# Mutating a minibinder against a Bacillaceae iron-sulfur cluster biosynthesis protein

The target, an iron-sulfur cluster biosynthesis family protein: MNIYITESAETELLSRRPELTSNLLLIKFDIDGCGCVVSGVSKLIEVKEISEGEELLLCNSKCLKVAVQTQYKWAYDNTIIIEYSTTAKMFQLKSPNEMLNPRMMFVPLV

The starting binder, 71 residues long: HLSPLEVYERDQPKLSPPMQELVESAAPRAIVGNPRLRRRLFDYIAKELRAVGVEDRRIDAFLAGLRERAQ

The site on the target comprised helical Lys73, Trp74 and Ala75, strand residues Phe29, Glu98 and Leu100, and loop residues including Ile31, Val37, Val41, Thr70 to Tyr72, Tyr76 and Asp77. All structures and binding effects here were computed, so experiments might show something different. Each trial mutated the best design so far, called the parent sequence, and was compared with it.

## Helix 4 and the target's aromatic residues

In trial 1, with Q12F+A30P+Y44W, the binder was expected to bind more tightly. The starting design could not be placed reliably on the target, whereas the new Trp44, in binder helix 4, rested against target Lys73 and Trp74. Binder Phe12 and Pro30 made no lasting contact, so the broad indole ring was the likeliest contributor, although it was not tested alone. All three mutations were kept.

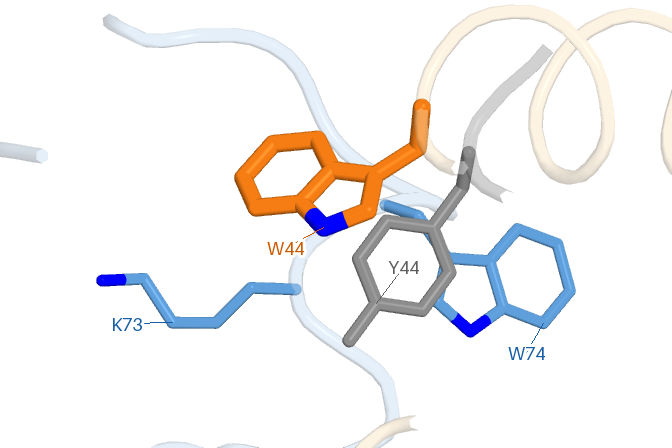
Y44W beside target Lys73 and Trp74, with the old side chain gray, the new one orange and target residues blue. Each close-up shows one of several predicted models, with close polar atoms joined by dashes; the description keeps to bonds found in a majority of the models.

Trial 2 placed L37Y+D43E in the binder, which weakened predicted binding. Binder Tyr37 lay against target Phe29 and Trp74 just as leucine had, and position 43, also in helix 4, had no steady partner before or after. The contacts did not explain the loss, and the parent sequence stayed.

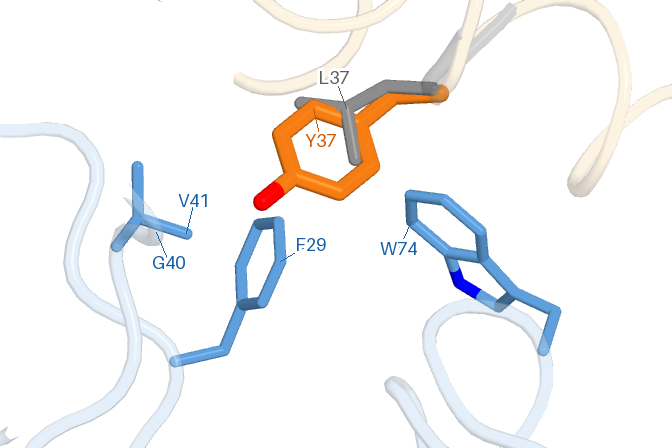
L37Y beside target Phe29, Val41 and Trp74.

For R36H+L37Y+G65A, in trial 3, the prediction was favorable. Binder Arg36 gave up a salt bridge to target Glu98, which histidine only grazed. Tyr37 again met target Phe29 and Trp74, while Ala65 made no steady contact but may have stabilized binder helix 5. Since L37Y appeared in both a loss and a gain, its companions presumably made the difference. This variant became the parent sequence.

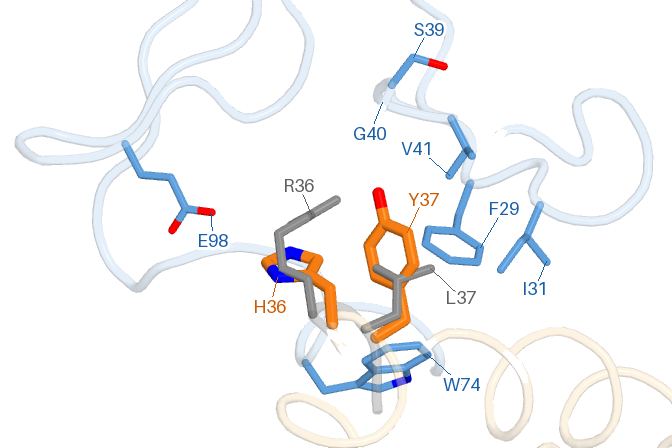
L37Y and R36H near target Phe29, Trp74 and Glu98.

Trial 4 assessed Y37N+W44Y, whose modelled binding was far weaker than that of the parent sequence. Both original rings had touched target Trp74, and the variant found no dependable position. Shrinking both probably removed too much nonpolar surface.

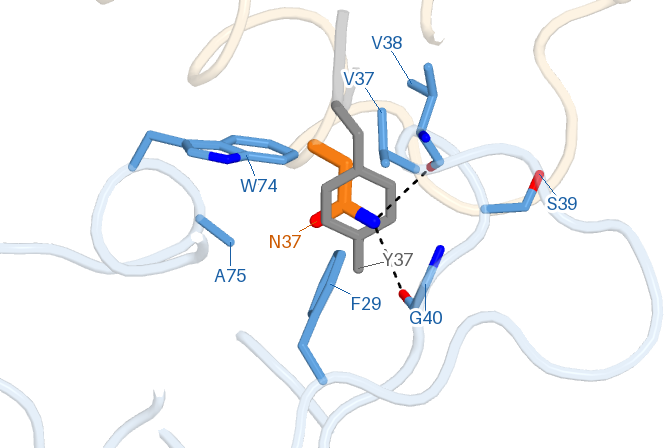
Y37N near target Phe29, Trp74 and Ala75.

## Helices 2 to 4 across the site

In trial 5, with P18M+E21K, the binder was expected to bind much less tightly. In binder helix 2, Pro18 had sat against target Thr70 and Gln71, with Glu21 brushing the latter. The variant's placement was uncertain, and either losing the compact proline ring or reversing the charge could have been responsible.

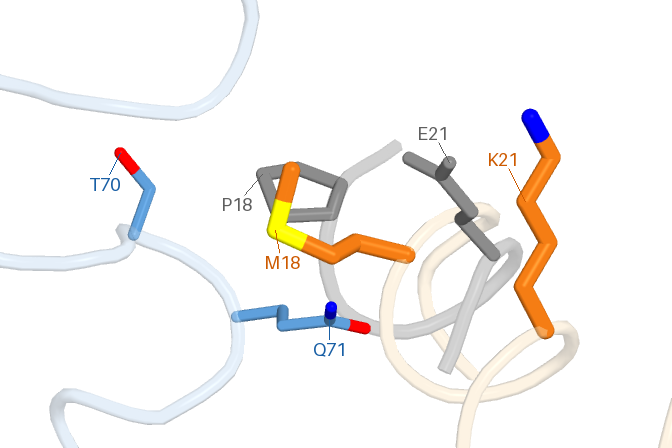
P18M and E21K beside target Thr70 and Gln71.

Trial 6 introduced H36Y+Y37N+D43E, which greatly weakened predicted binding. Binder Tyr36 gained a hydrogen bond to target Glu98, Asn37 still touched target Phe29 and Trp74, and binder Glu43 had no steady partner. Y37N was shared with trial 4, suggesting that a small polar amide served those aromatic rings poorly even when it reached them.

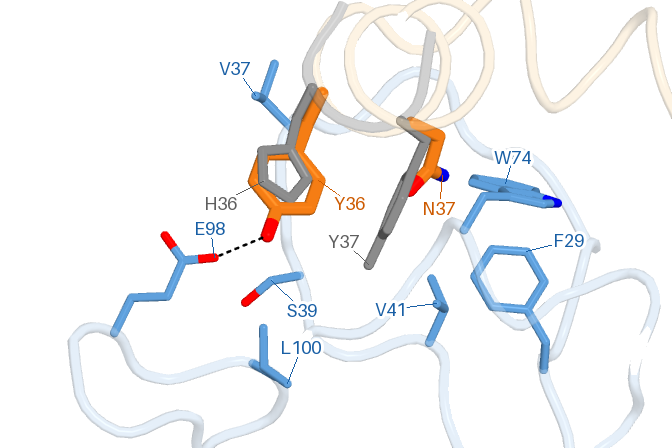
Y37N and H36Y near target Phe29, Trp74 and Glu98.

For I31L+Y37G+R40T, in trial 7, the prediction was strongly unfavorable, with no clear binding arrangement. Binder Arg40 had lain against target Trp74 and Ala75, hydrogen-bonded to the Tyr76 backbone and formed salt bridges with Asp77 and Glu98. Short, neutral threonine was unlikely to replace that network. However, glycine also removed the binder's Tyr37 ring, and leucine reshaped binder Ile31, another neighbor of target Trp74.

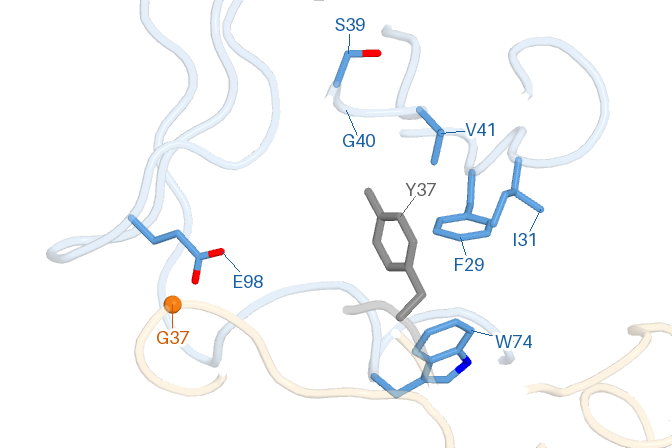
Y37G, overlaid on the parent's pose, near target Phe29, Ile31 and Trp74.

Trial 8 assessed P18D+W44Y+V52A, whose computed binding fell far below that of the parent sequence. No reliable complex emerged. Binder Val52 had made no steady contact, so suspicion fell on the new charge beside target Thr70 and Gln71 and the smaller ring beside target Lys73 and Trp74.

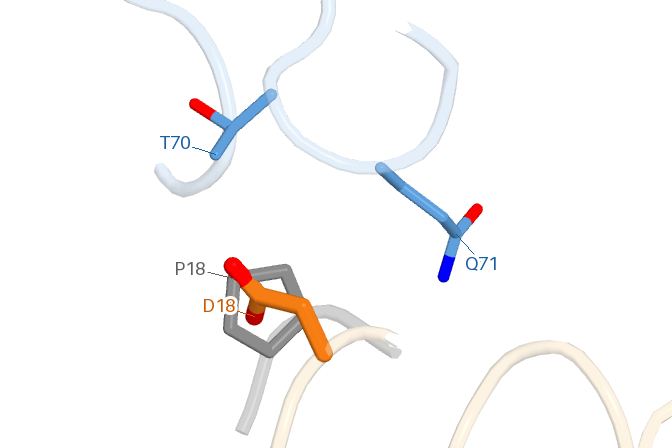
P18D beside target Thr70 and Gln71.

In trial 9, with M19K+I31Q+N34D, the binder was expected to bind far less tightly. Binder Met19 and Ile31 had both leaned on target Trp74, while the binder's loop residue Asn34 skimmed target Val37. The variant lacked a settled position, plausibly because charged or polar groups are costly to bury against an indole.

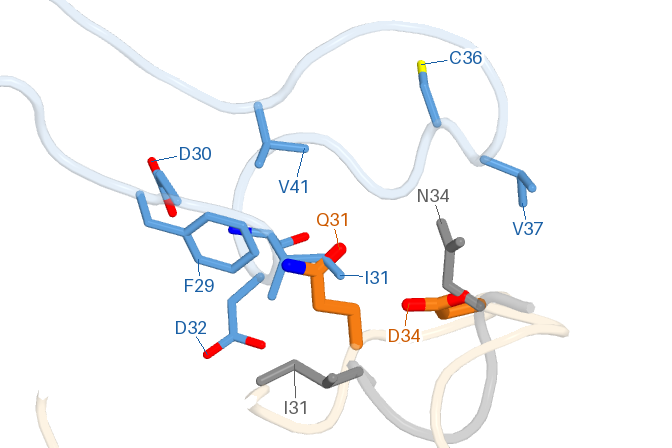
I31Q and N34D, overlaid on the parent's pose, near target Phe29, Ile31 and Val37.

Trial 10 put P18D+N34S+W44Y into the binder, sharply weakening predicted binding. Its placement was again unresolved. Binder Asn34 had only a marginal contact to lose, and the other mutations repeated trial 8. That implicated the pair facing target Thr70, Gln71, Lys73 and Trp74, without separating their effects.

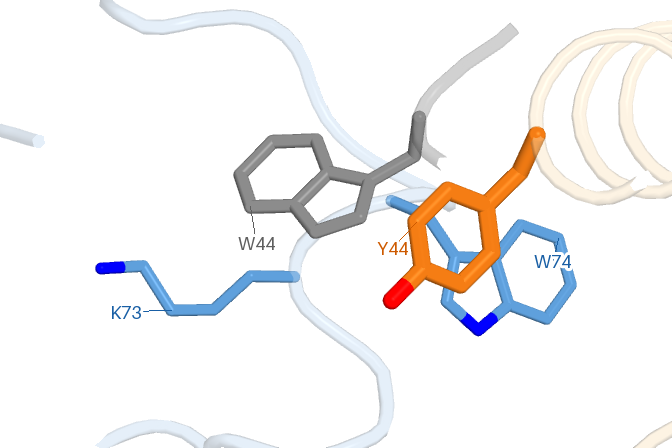
W44Y beside target Lys73 and Trp74.

For P18L+N34Q+R40Y, in trial 11, the computed effect was very unfavorable, and no trustworthy complex formed. Tyrosine lacked the positive charge with which binder Arg40 had paired with target Asp77 and Glu98. That was a plausible cause, although the binder's Pro18 ring was lost too.

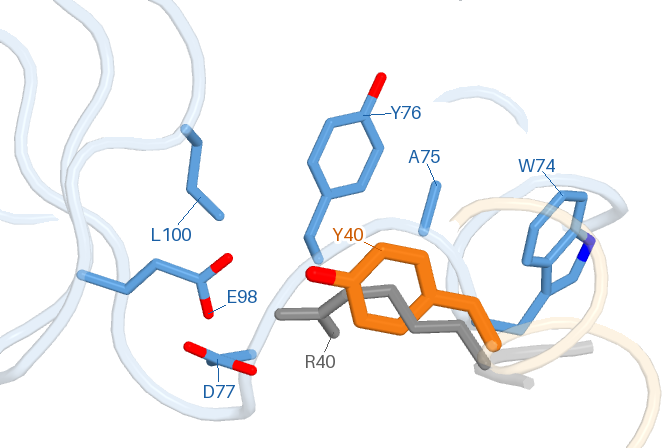
R40Y, overlaid on the parent's pose, near target Trp74, Asp77 and Glu98.

## Outlying positions and the surroundings of target Trp74

Trial 12 assessed D11L+P28I+L63N, whose modelled binding was stronger than that of the parent sequence. These positions, in binder helices 1, 3 and 5, had no persistent target contact before or after, so direct contacts did not explain the gain. An effect on the binder's own fold was possible. All three were carried forward.

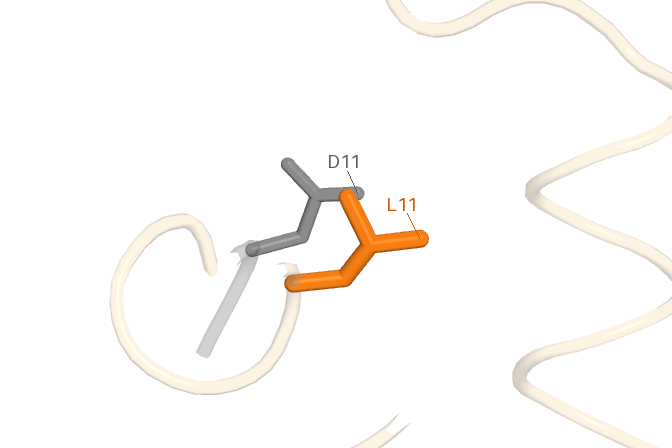
D11L, with no target residue close enough to draw.

In trial 13, with I31K+W44E, the binder was expected to bind much less tightly. Binder Ile31, in helix 3, had nestled among target Phe29, Ile31 and Trp74, and binder Trp44 against target Lys73 and Trp74. Glutamate might have paired with that lysine, but the variant could not be positioned reliably, suggesting that charges were poor substitutes for nonpolar packing.

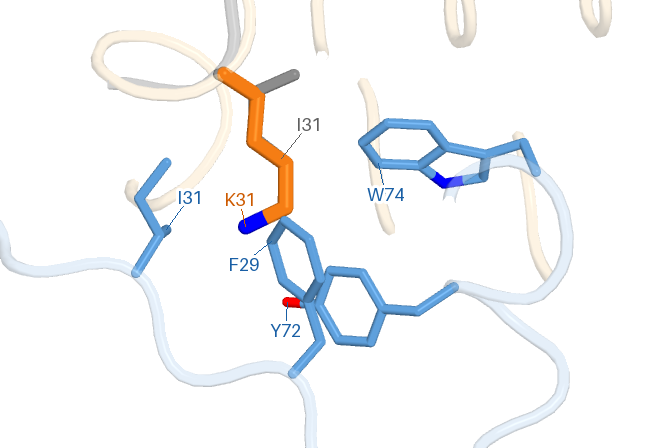
I31K, overlaid on the parent's pose, near target Phe29, Ile31 and Trp74.

Trial 14 introduced P18I+M19D, which greatly weakened predicted binding and left the binder's location unclear. Aspartate put a charge where binder Met19 had touched target Trp74. Isoleucine, like every earlier replacement for binder Pro18 beside target Thr70 and Gln71, accompanied a large loss, hinting that proline's shape mattered more than hydrophobicity.

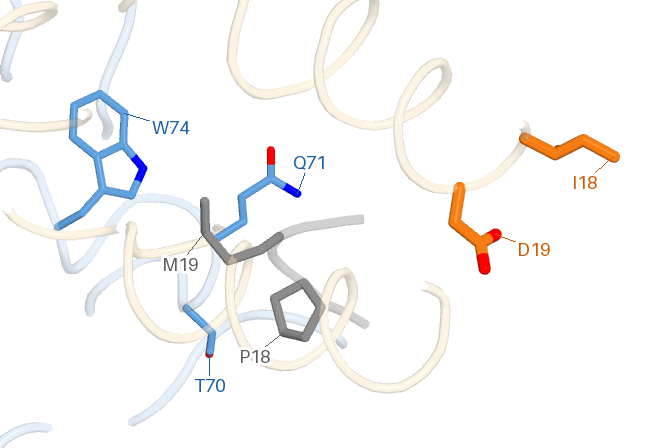
P18I and M19D, overlaid on the parent's pose, near target Thr70, Gln71 and Trp74.

For A27W+I31L+R40K, in trial 15, the prediction was strongly unfavorable, with no well-defined complex. Lysine kept the charge of binder Arg40 but lacked its branched guanidinium group, which may have been needed to engage target Tyr76, Asp77 and Glu98 together. Alternatively, tryptophan may have crowded target Ile31 and Tyr72, which binder Ala27 had grazed, or leucine may have fitted poorly at binder position 31.

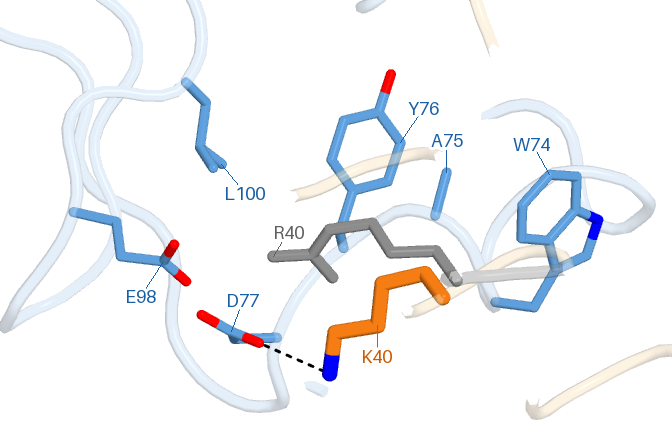
R40K near target Tyr76, Asp77 and Glu98.

Trial 16 assessed L22S+R40F, whose computed binding was far weaker than that of the parent sequence. Serine offered little of the surface that binder Leu22 had laid against target Tyr72 and Trp74, and phenylalanine could not form arginine's salt bridges. Like every variant lacking binder Arg40, this one had no convincing placement.

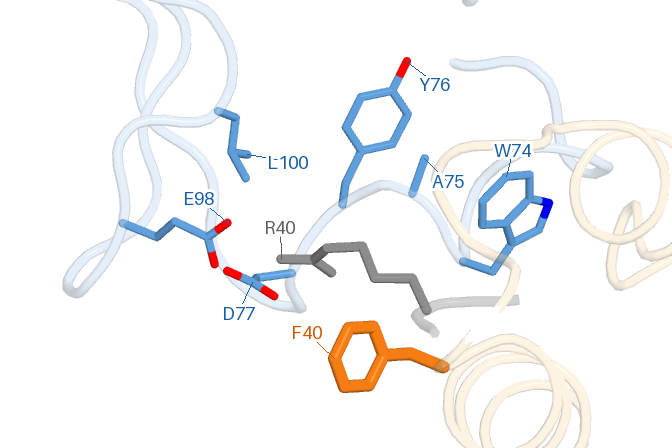
R40F, overlaid on the parent's pose, near target Trp74, Asp77 and Glu98.

## Helices 3 and 4, from target Glu98 to Trp74

In trial 17, with A26P+H36Y, the binder was expected to bind more tightly. Binder His36 had only brushed target Glu98, whereas the longer tyrosine hydrogen-bonded to it. That bond probably helped, though it had not rescued trial 6, where binder Tyr37 was lost. Binder Pro26 made no steady contact but could have influenced helix 3. Both mutations joined the parent sequence.

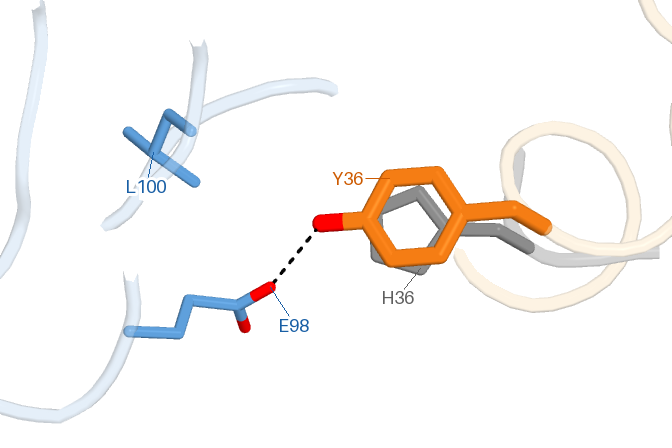
H36Y beside target Glu98 and Leu100.

Trial 18 placed V23L+A27K+Y37D in the binder, severely weakening predicted binding. Binder Tyr37 had covered target Phe29, Ile31, Val41 and Trp74. Aspartate kept only the last, turning to target Val37 and Val38 and hydrogen-bonding to the Val38 backbone. Binder Lys27 and Tyr36 picked up target Ile31 and Val37, respectively, while binder Leu23 had no steady partner. However, binder Met19, Pro30 and Ile31 lost their respective contacts with target Trp74, Ile31 and Phe29. The new loop contacts apparently could not repay the lost packing.

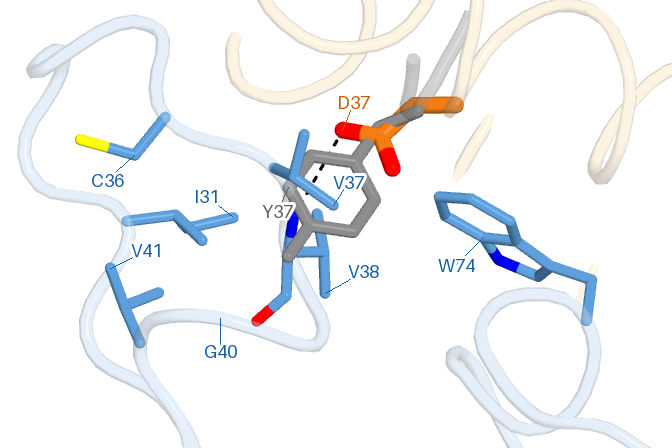
Y37D near target Val37, Val38, Val41 and Trp74.

For E21N+A27V+L41Y, in trial 19, the prediction was very unfavorable. Binder positions 21 and 27 still skimmed target Gln71 and Tyr72, and Tyr41 met target Trp74 as leucine had. Binder Tyr37 gained target Ala75, while binder Leu22 lost target Gln71. These small shifts did not explain so large a drop, although tyrosine may have been too bulky at position 41.

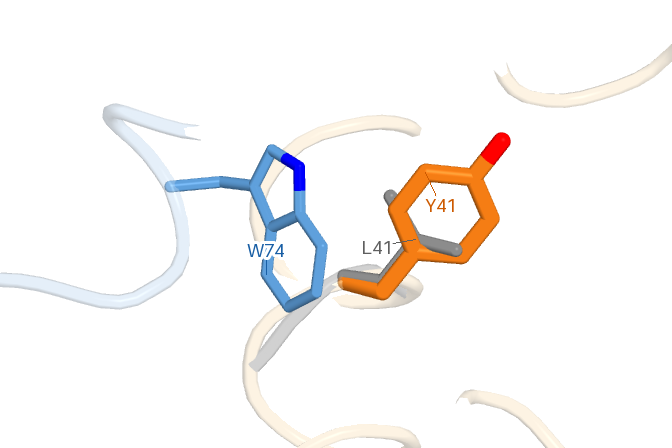
L41Y beside target Trp74.

## The interface as a whole

The best design came from trial 17 and carried D11L+Q12F+A26P+P28I+A30P+R36Y+L37Y+Y44W+L63N+G65A. It was predicted to bind far better than the starting design, through a confidently modelled interface.

Its sequence: HLSPLEVYERLFPKLSPPMQELVESPAIRPIVGNPYYRRRLFDWIAKELRAVGVEDRRIDAFNAALRERAQ

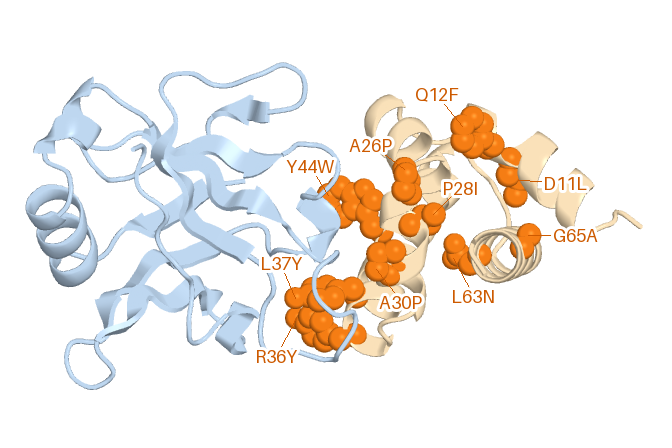
The final complex, with the target pale blue, the binder pale orange and side chains that differ from the start as orange spheres.

The predictions favored surrounding target Trp74 with largely nonpolar binder side chains: Met19, Leu22, Ile31, Tyr37, Leu41 and Trp44. Binder Ile31 and Tyr37 extended that packing to target Phe29 and Ile31, and binder Pro30 also touched the latter. Against target Thr70 and Gln71, the preferred residue was compact binder Pro18.

On the polar side, the predictions favored binder Arg40, bridging target Asp77 and Glu98, and a hydrogen-bonding tyrosine at binder position 36. They disfavored charged or small polar residues in the nonpolar cluster, tyrosine at binder positions 41 and 44, and every tested replacement of binder Pro18 or Arg40, even R40K. Because the mutations always came in groups, these preferences remained inferences from combinations.